# Shaping a minibinder for a UspA domain-containing protein

A tryptophan juts from a helix of the target, a UspA domain-containing protein from *Catellatospora chokoriensis*, amid hydrophobic side chains and many arginines. The binder has 81 residues, with three helices and a long loop after the first. Nothing here is assayed: every structure and every effect on binding is a model's prediction.

Target: MRGLRWKQCEQPVTALRRAAWHGYLAVIAGLAPALRDVSTPDEQVTAEFAALGAHLHVHAGLWGEDGLRLVAVAARADAMFVAGDRTGSMVLTRALARRLFILSRSTPTRSQGGEDRPRPSGAAG

Starting binder: MTEAERERKIAEIVELRKKIDEIDFGEYPKEGHPQFSGLEKWANEEEDDAEFIAFLRTIPAKELRAQLKSLKRVYRRAKAQ

Structure prediction before any mutation:
Amino acid sequence: MRGLRWKQCEQPVTALRRAAWHGYLAVIAGLAPALRDVSTPDEQVTAEFAALGAHLHVHAGLWGEDGLRLVAVAARADAMFVAGDRTGSMVLTRALARRLFILSRSTPTRSQGGEDRPRPSGAAG
Amino acid sequence: MTEAERERKIAEIVELRKKIDEIDFGEYPKEGHPQFSGLEKWANEEEDDAEFIAFLRTIPAKELRAQLKSLKRVYRRAKAQ
Repeated sequence: MRGLRWKQCEQPVTALRRAAWHGYLAVIAGLAPALRDVSTPDEQVTAEFAALGAHLHVHAGLWGEDGLRLVAVAARADAMFVAGDRTGSMVLTRALARRLFILSRSTPTRSQGGEDRPRPSGAAG
Repeated sequence: MTEAERERKIAEIVELRKKIDEIDFGEYPKEGHPQFSGLEKWANEEEDDAEFIAFLRTIPAKELRAQLKSLKRVYRRAKAQ
């Protein structure tokens, strides 16, 4: 169903950055503190991973290949937590946070194409 | 919200995210961990505060206030450990 208005199309670069920024905030304001505080109930940490995963799934298309990798890394960090490997979970969570922050500040890097692409044609010519 | 107030909140967000990042992640490996294998380049790109500040200037005032409030709460809780 693509007949609805596309708010993202009205601000495509801003939508990409905002979604990444919101994901970053979910990590540093929710998931990472929950992981770091050993008194946090496991259920709460799992809920934080679920919320992050949902956010990443909803917005993955904005980030191209990065979107797929973000989803996969988040799922792996969750699985490591469930398996009792808290350090491994936090290492991957840090990778998520760093990549989301990179995506939020801007400019698509080589991660999108891995090769020189024609410019996006500027003002849609 | 005034322009001066907006810029002050942006500056606070920039500083708070750095402080929280260090508290949350500073004791964990940035590279060399088996689970980090293959992710070093992806996760360790250079950071640029100027680009981040420019992005924060695009966030609506209501949202910016809510995000700063959340970051202050997170930071206070992290420091109280």

Each mutant is made from the best design so far and compared with it. Residues belong to the binder unless marked as the target's.

## D48→N

Q: What does neutralizing this loop aspartate do?

A: It is predicted to be tolerated, but is not adopted. D48 only grazes target R105 and asparagine finds no steady partner, so little seems to be at stake.

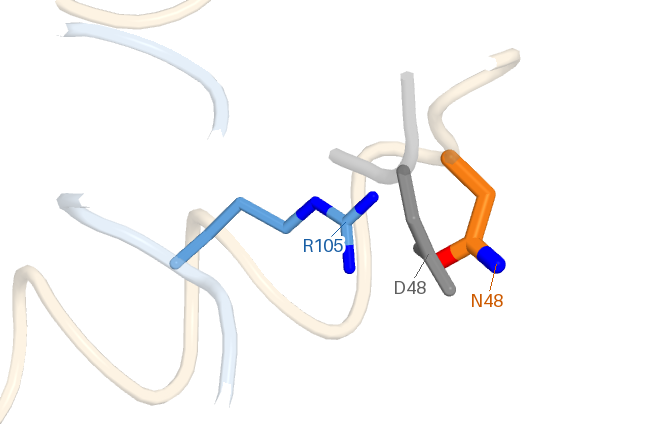
D48→N near target R105, with the old side chain gray, the new one orange and target residues blue. Dashes in these pictures mark polar contacts in a single prediction; only those that persist from model to model count as bonds in the text.

## H33→Y/Q35→S

Q: How does the loop take one larger and one smaller side chain?

A: The mutant scores below the starting design. Tyrosine keeps histidine's contact with target V91, adds target M80 and G88, and hydrogen-bonds to target D85. Serine, however, gives up glutamine's hydrogen bond to target R76 and its contacts with target M80 and L92, which may outweigh those gains.

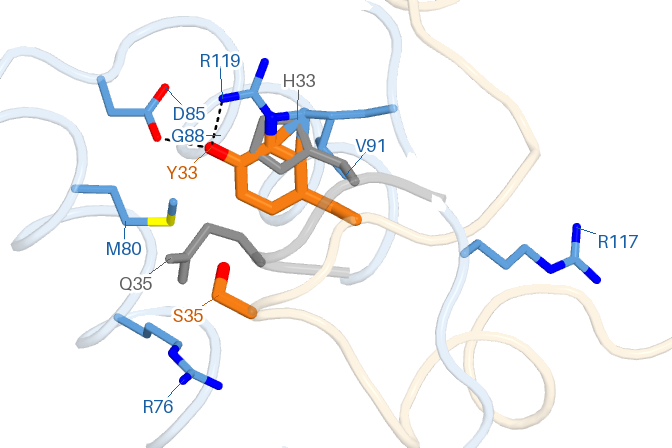
H33→Y/Q35→S with target R76, M80, D85, G88 and V91.

## D21→T/Q35→D

Q: What if an aspartate leaves helix 1 and another enters the loop?

A: This is predicted to be severely damaging. Position 21 is marginal before and after. D35 forms a salt bridge with target R76 but leaves target M80 and L92, while K30 and H33 lose their contacts. The new charge pair apparently cannot compensate.

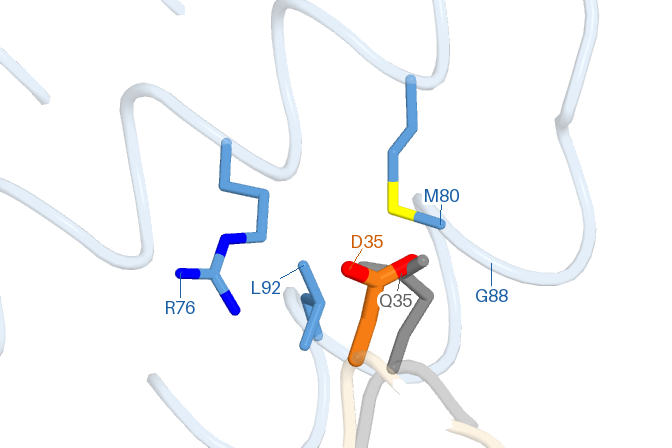
Q35→D with target R76, M80, G88 and L92.

## R17→Q/L71→N

Q: How do amides fare in helices 1 and 3?

A: They score far below the starting design, and the binder docks differently. R17 no longer lies against target Y24 and F101, nor position 71 against target L25. Either lost patch could explain the shift.

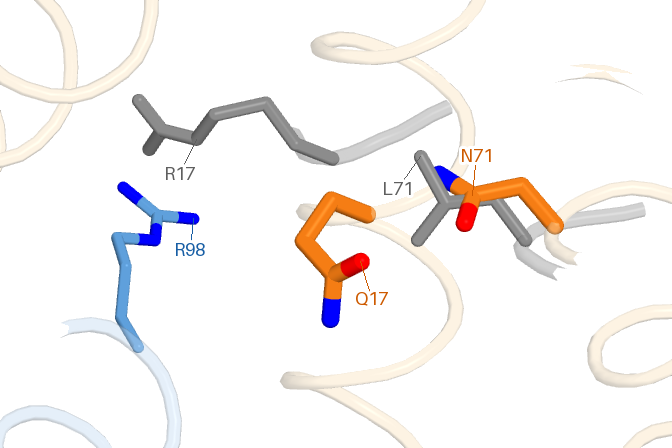
R17→Q/L71→N near target R98, with the old binder laid onto the new pose.

## R17→K

Q: Can lysine stand in for arginine?

A: The swap is predicted to be highly damaging. Lysine still meets target Y24 and F101, but I13 loses target W21, and F55 and E63 lose target R18. Charge alone seems insufficient; arginine's flat guanidinium group may suit the aromatic rings better.

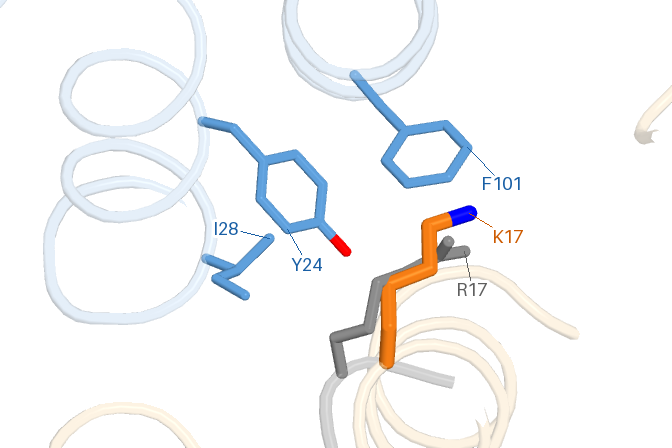
R17→K with target Y24, I28 and F101.

## E45→M/L71→A

Q: What follows from a loop methionine and a shorter side chain in helix 3?

A: The mutant scores far below the starting design, with no reliable placement. E45 offered a salt bridge to target R99 and contact with target I102, while L71 covered target L25. Methionine lacks the charge and alanine the reach, so either may be responsible.

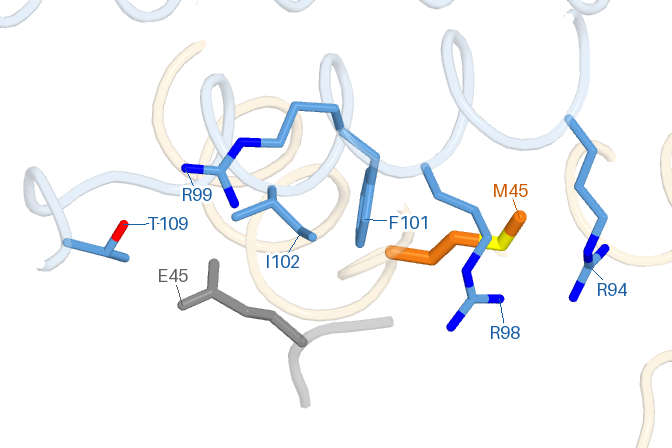
E45→M laid onto the earlier pose, near target R98, R99 and I102.

## E46→A

Q: What happens when this loop glutamate is trimmed?

A: Alanine is predicted to be tolerated, though it is not kept. The hydrogen bond to target R105 comes from the backbone and survives, suggesting that the side chain is dispensable.

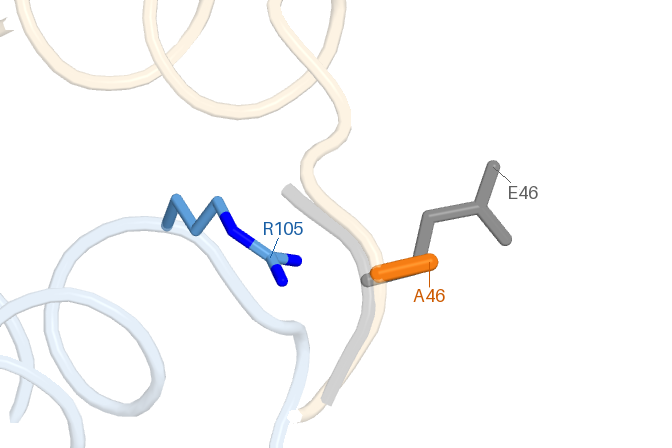
E46→A beside target R105.

## K30→G/H33→Y/A43→G

Q: How does the loop respond to two glycines and a tyrosine?

A: The mutant scores level with the starting design, which stays. G30 removes both contact and charge repulsion with target R94. G43 loses target A95 but keeps its backbone bond to target R98. Y33 again spreads out, hydrogen-bonding to target D85 and G88. Its presence here hints that Q35→S was the liability earlier.

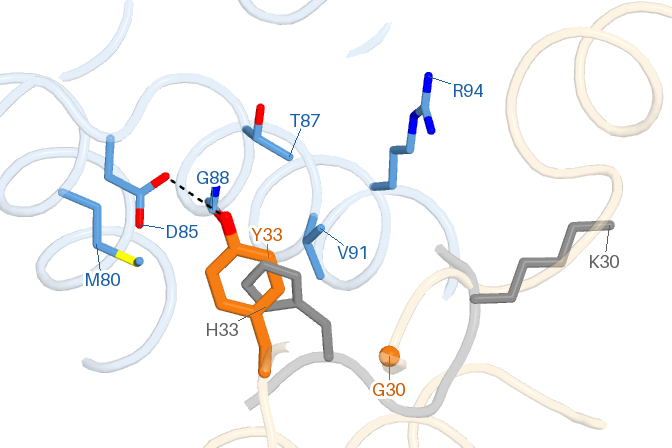
H33→Y and K30→G with target M80, D85, T87, G88, V91 and R94.

## D21→Y/W42→D/E47→G

Q: What if helix 1 gains a ring while the loop loses a ring and a glutamate?

A: The combination is predicted to be severely damaging, and the binder cannot be placed confidently. D21 and E47 were peripheral, whereas W42 hydrogen-bonded to target D66 and nestled among target R69, L70, V73, A95 and R99. A small acid could hardly fill that pocket, making W42→D the likeliest cause.

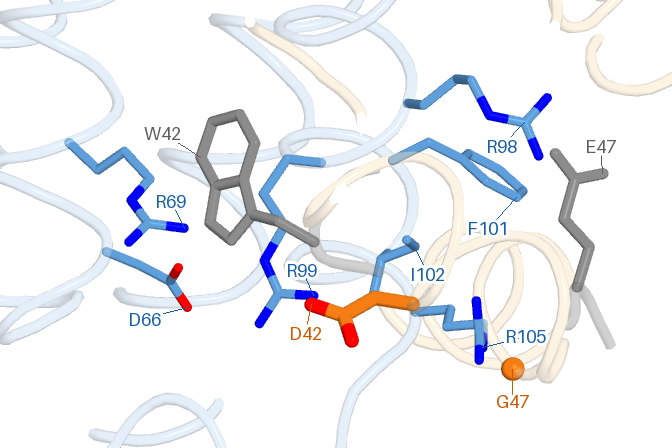
W42→D and E47→G laid onto the earlier pose, near target D66, R69, R98, R99 and R105.

## R17→V

Q: How does a branched hydrophobic residue do here?

A: It scores below the starting design. Valine retains target Y24 and F101 and adds target W21, while F25 and Y28 each shed a contact. Nonpolar contact seems to replace only part of what arginine provides.

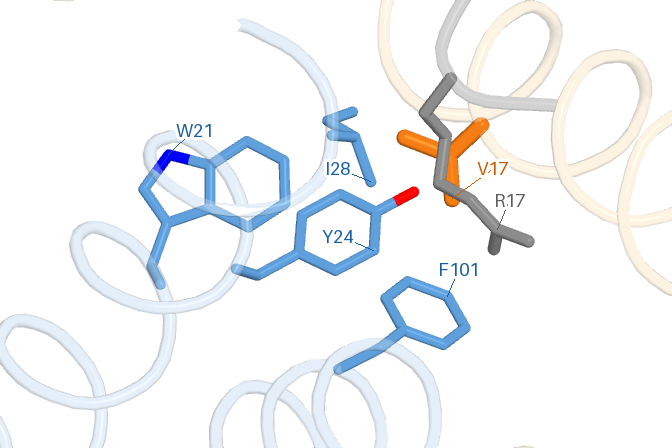
R17→V with target W21, Y24, I28 and F101.

## R17→F/I59→M

Q: What about phenylalanine there, with methionine after helix 2?

A: This mutant scores far below the starting design and has no dependable pose. I59 merely brushed target R18 and W21, so suspicion falls on the rigid ring replacing R17 beside target Y24 and F101, though the substitutions are not separated.

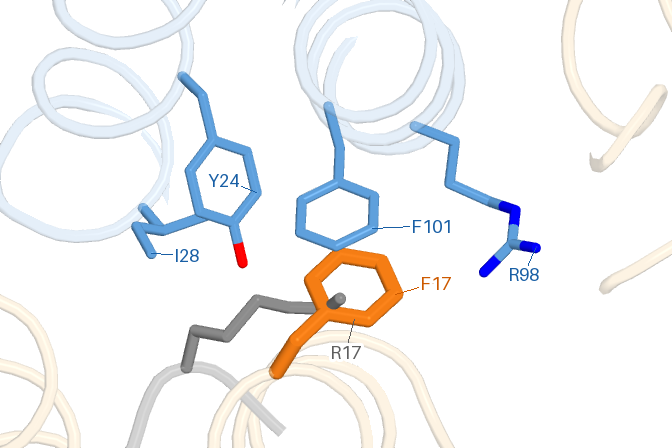
R17→F with target Y24, I28, R98 and F101.

## H33→W

Q: What does a larger ring do at this loop position?

A: Tryptophan is predicted to be damaging. Like histidine, it engages only target V91, and it lacks tyrosine's bond to target D85. Q35 loses target M80 and L92 as F36 takes them up, so the bulk may rearrange the loop unhelpfully.

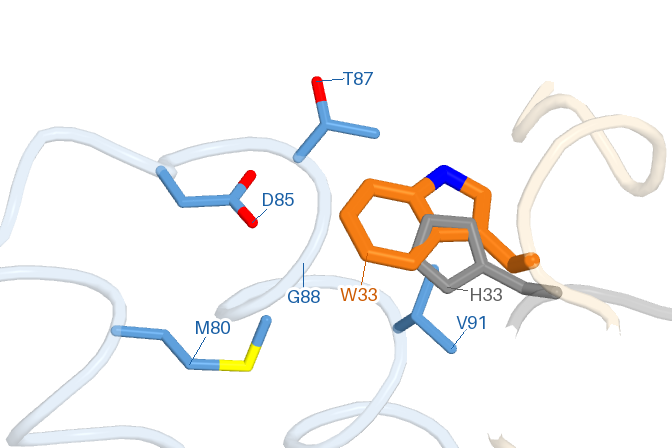
H33→W with target M80, D85, T87, G88 and V91.

## K30→Y/E46→P/D48→N

Q: What comes of removing three loop charges?

A: This is predicted to be advantageous, and the mutant becomes the best design so far. Y30 lies against target V91 and R94 without lysine's repulsion. P46 keeps the backbone bond to target R105 and may stiffen the loop. N48 now rests on that same arginine, and E47 gains a salt bridge to target R98. D48→N alone was neutral, but the credit cannot be divided further.

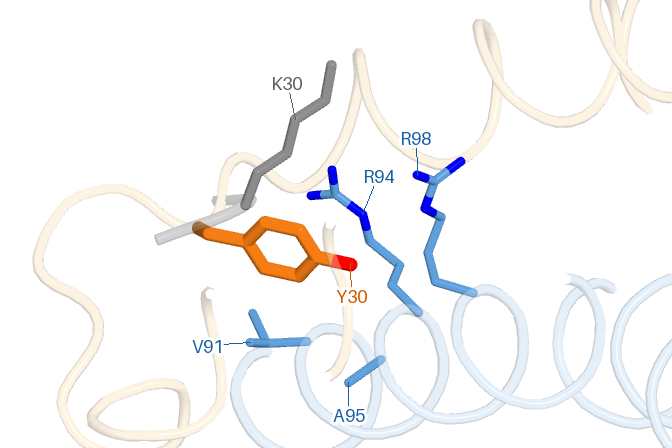
K30→Y with target V91, R94, A95 and R98.

## E47→D

Q: Does shortening this acid by one carbon matter?

A: It scores above the best design so far and is carried forward. Both acids pair with target R98, and contacts elsewhere in the loop are gained and lost. A less flexible side chain may hold the bridge more cheaply, but the contacts do not settle it.

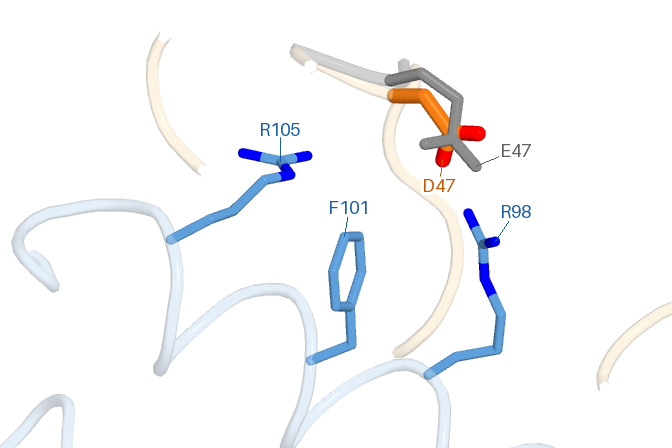
E47→D with target R98, F101 and R105.

## R17→A

Q: In this background, what does alanine do at position 17?

A: It is predicted to be highly damaging. Repulsion from target R98 disappears, but so does contact with target Y24, leaving only target F101. P46 and N48 also release target R105. Arginine's fit appears to be worth its electrostatic cost.

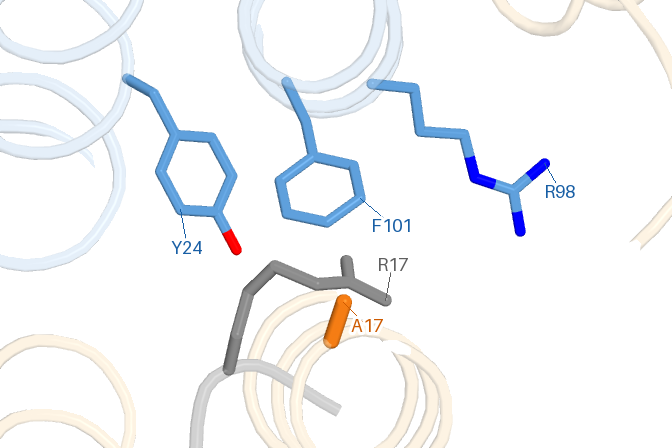
R17→A with target Y24, R98 and F101.

## D24→Y/Q67→N

Q: How do a tyrosine in helix 1 and a shorter amide in helix 3 fare?

A: Together they are predicted to be advantageous, and both are kept. Y24 trades a salt bridge with target R36 for contact across target A32, P33 and R36. N67 preserves the hydrogen bond to target W21, with less packing there and on target L25. The ring's broader cover is a plausible, unisolated cause.

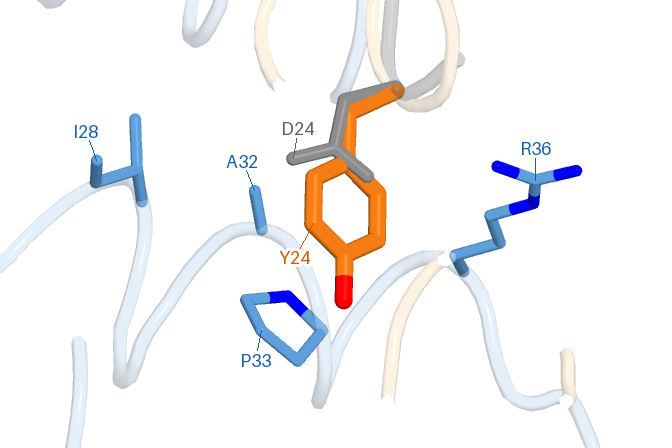
D24→Y with target I28, A32, P33 and R36.

## P29→G

Q: What if this loop proline becomes flexible?

A: The mutant scores on a par with the best design so far and is set aside. Both residues only skim target V91. Y30 and H33 each lose a contact, at no evident cost.

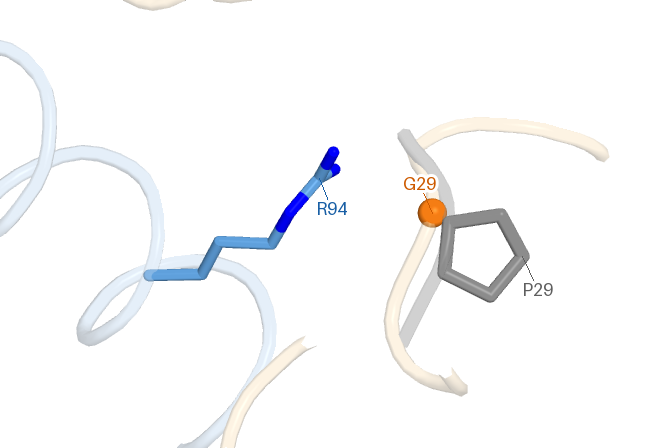
P29→G near target R94.

## V74→T

Q: How does helix 3 take a hydroxyl here?

A: Threonine is predicted to be tolerated, but valine stays. Both touch target A29, probably because their branched shapes are so alike.

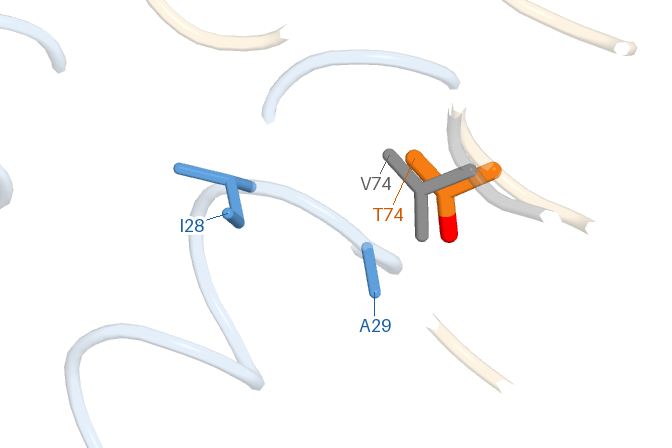
V74→T with target I28 and A29.

## F36→G

Q: What happens when this loop ring is removed?

A: The mutant scores about the same and is not adopted. F36 covered target V91, L92 and A95, while glycine scarcely reaches the first. H33 picks up target T87, but the contacts do not really explain so mild a result.

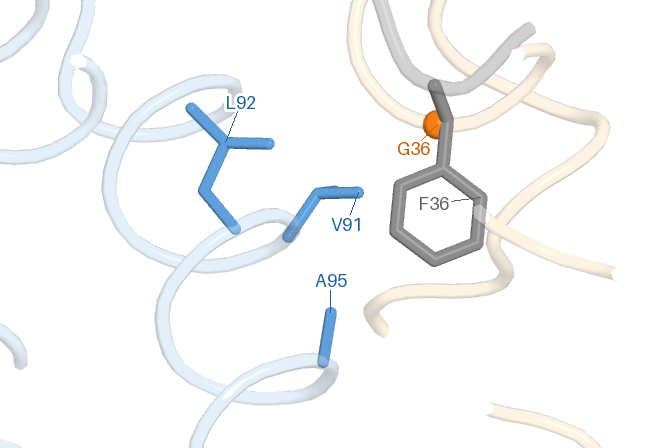
F36→G with target V91, L92 and A95.

## What this target wants

The best design overall carries D24→Y/K30→Y/E46→P/E47→D/D48→N/Q67→N. It scores far above the start, with a confidently predicted interface.

Final binder: MTEAERERKIAEIVELRKKIDEIYFGEYPYEGHPQFSGLEKWANEPDNDAEFIAFLRTIPAKELRANLKSLKRVYRRAKAQ

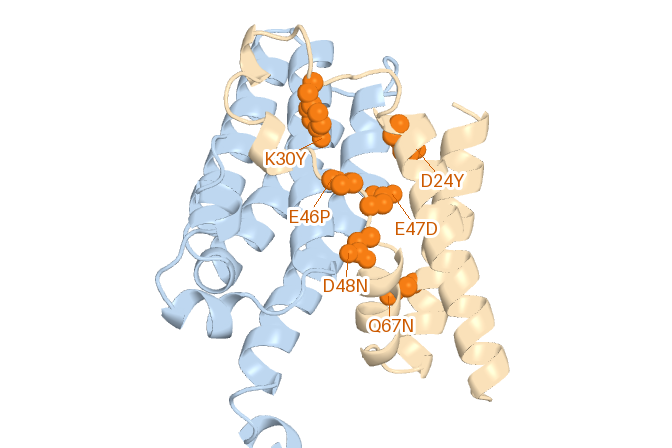
The final complex, with the target pale blue, the binder pale orange and the changed side chains as orange spheres.

The predictions favor arginine at 17, against target Y24 and F101, and tryptophan at 42, in the pocket by target D66. Nonpolar I13, F52 and F55 surround target W21, N67 hydrogen-bonds to it, and F25 spans target A32, M90 and A97. Of these, only 17 is varied alone.

Along the target's arginines, the modelled preference is mixed: tyrosines at 24 and 30 lie against target R36 and R94, while a short acid at 47 pairs with target R98. Position 46 contributes through its backbone, and 29, 36 and 74 accept the substitutions tried.

The predictions argue against replacing R17, even with lysine, and against tryptophan at 33. More tentatively, since these changes come in combinations, they disfavor shortening Q35 or L71, removing the charge of E45, and giving up W42.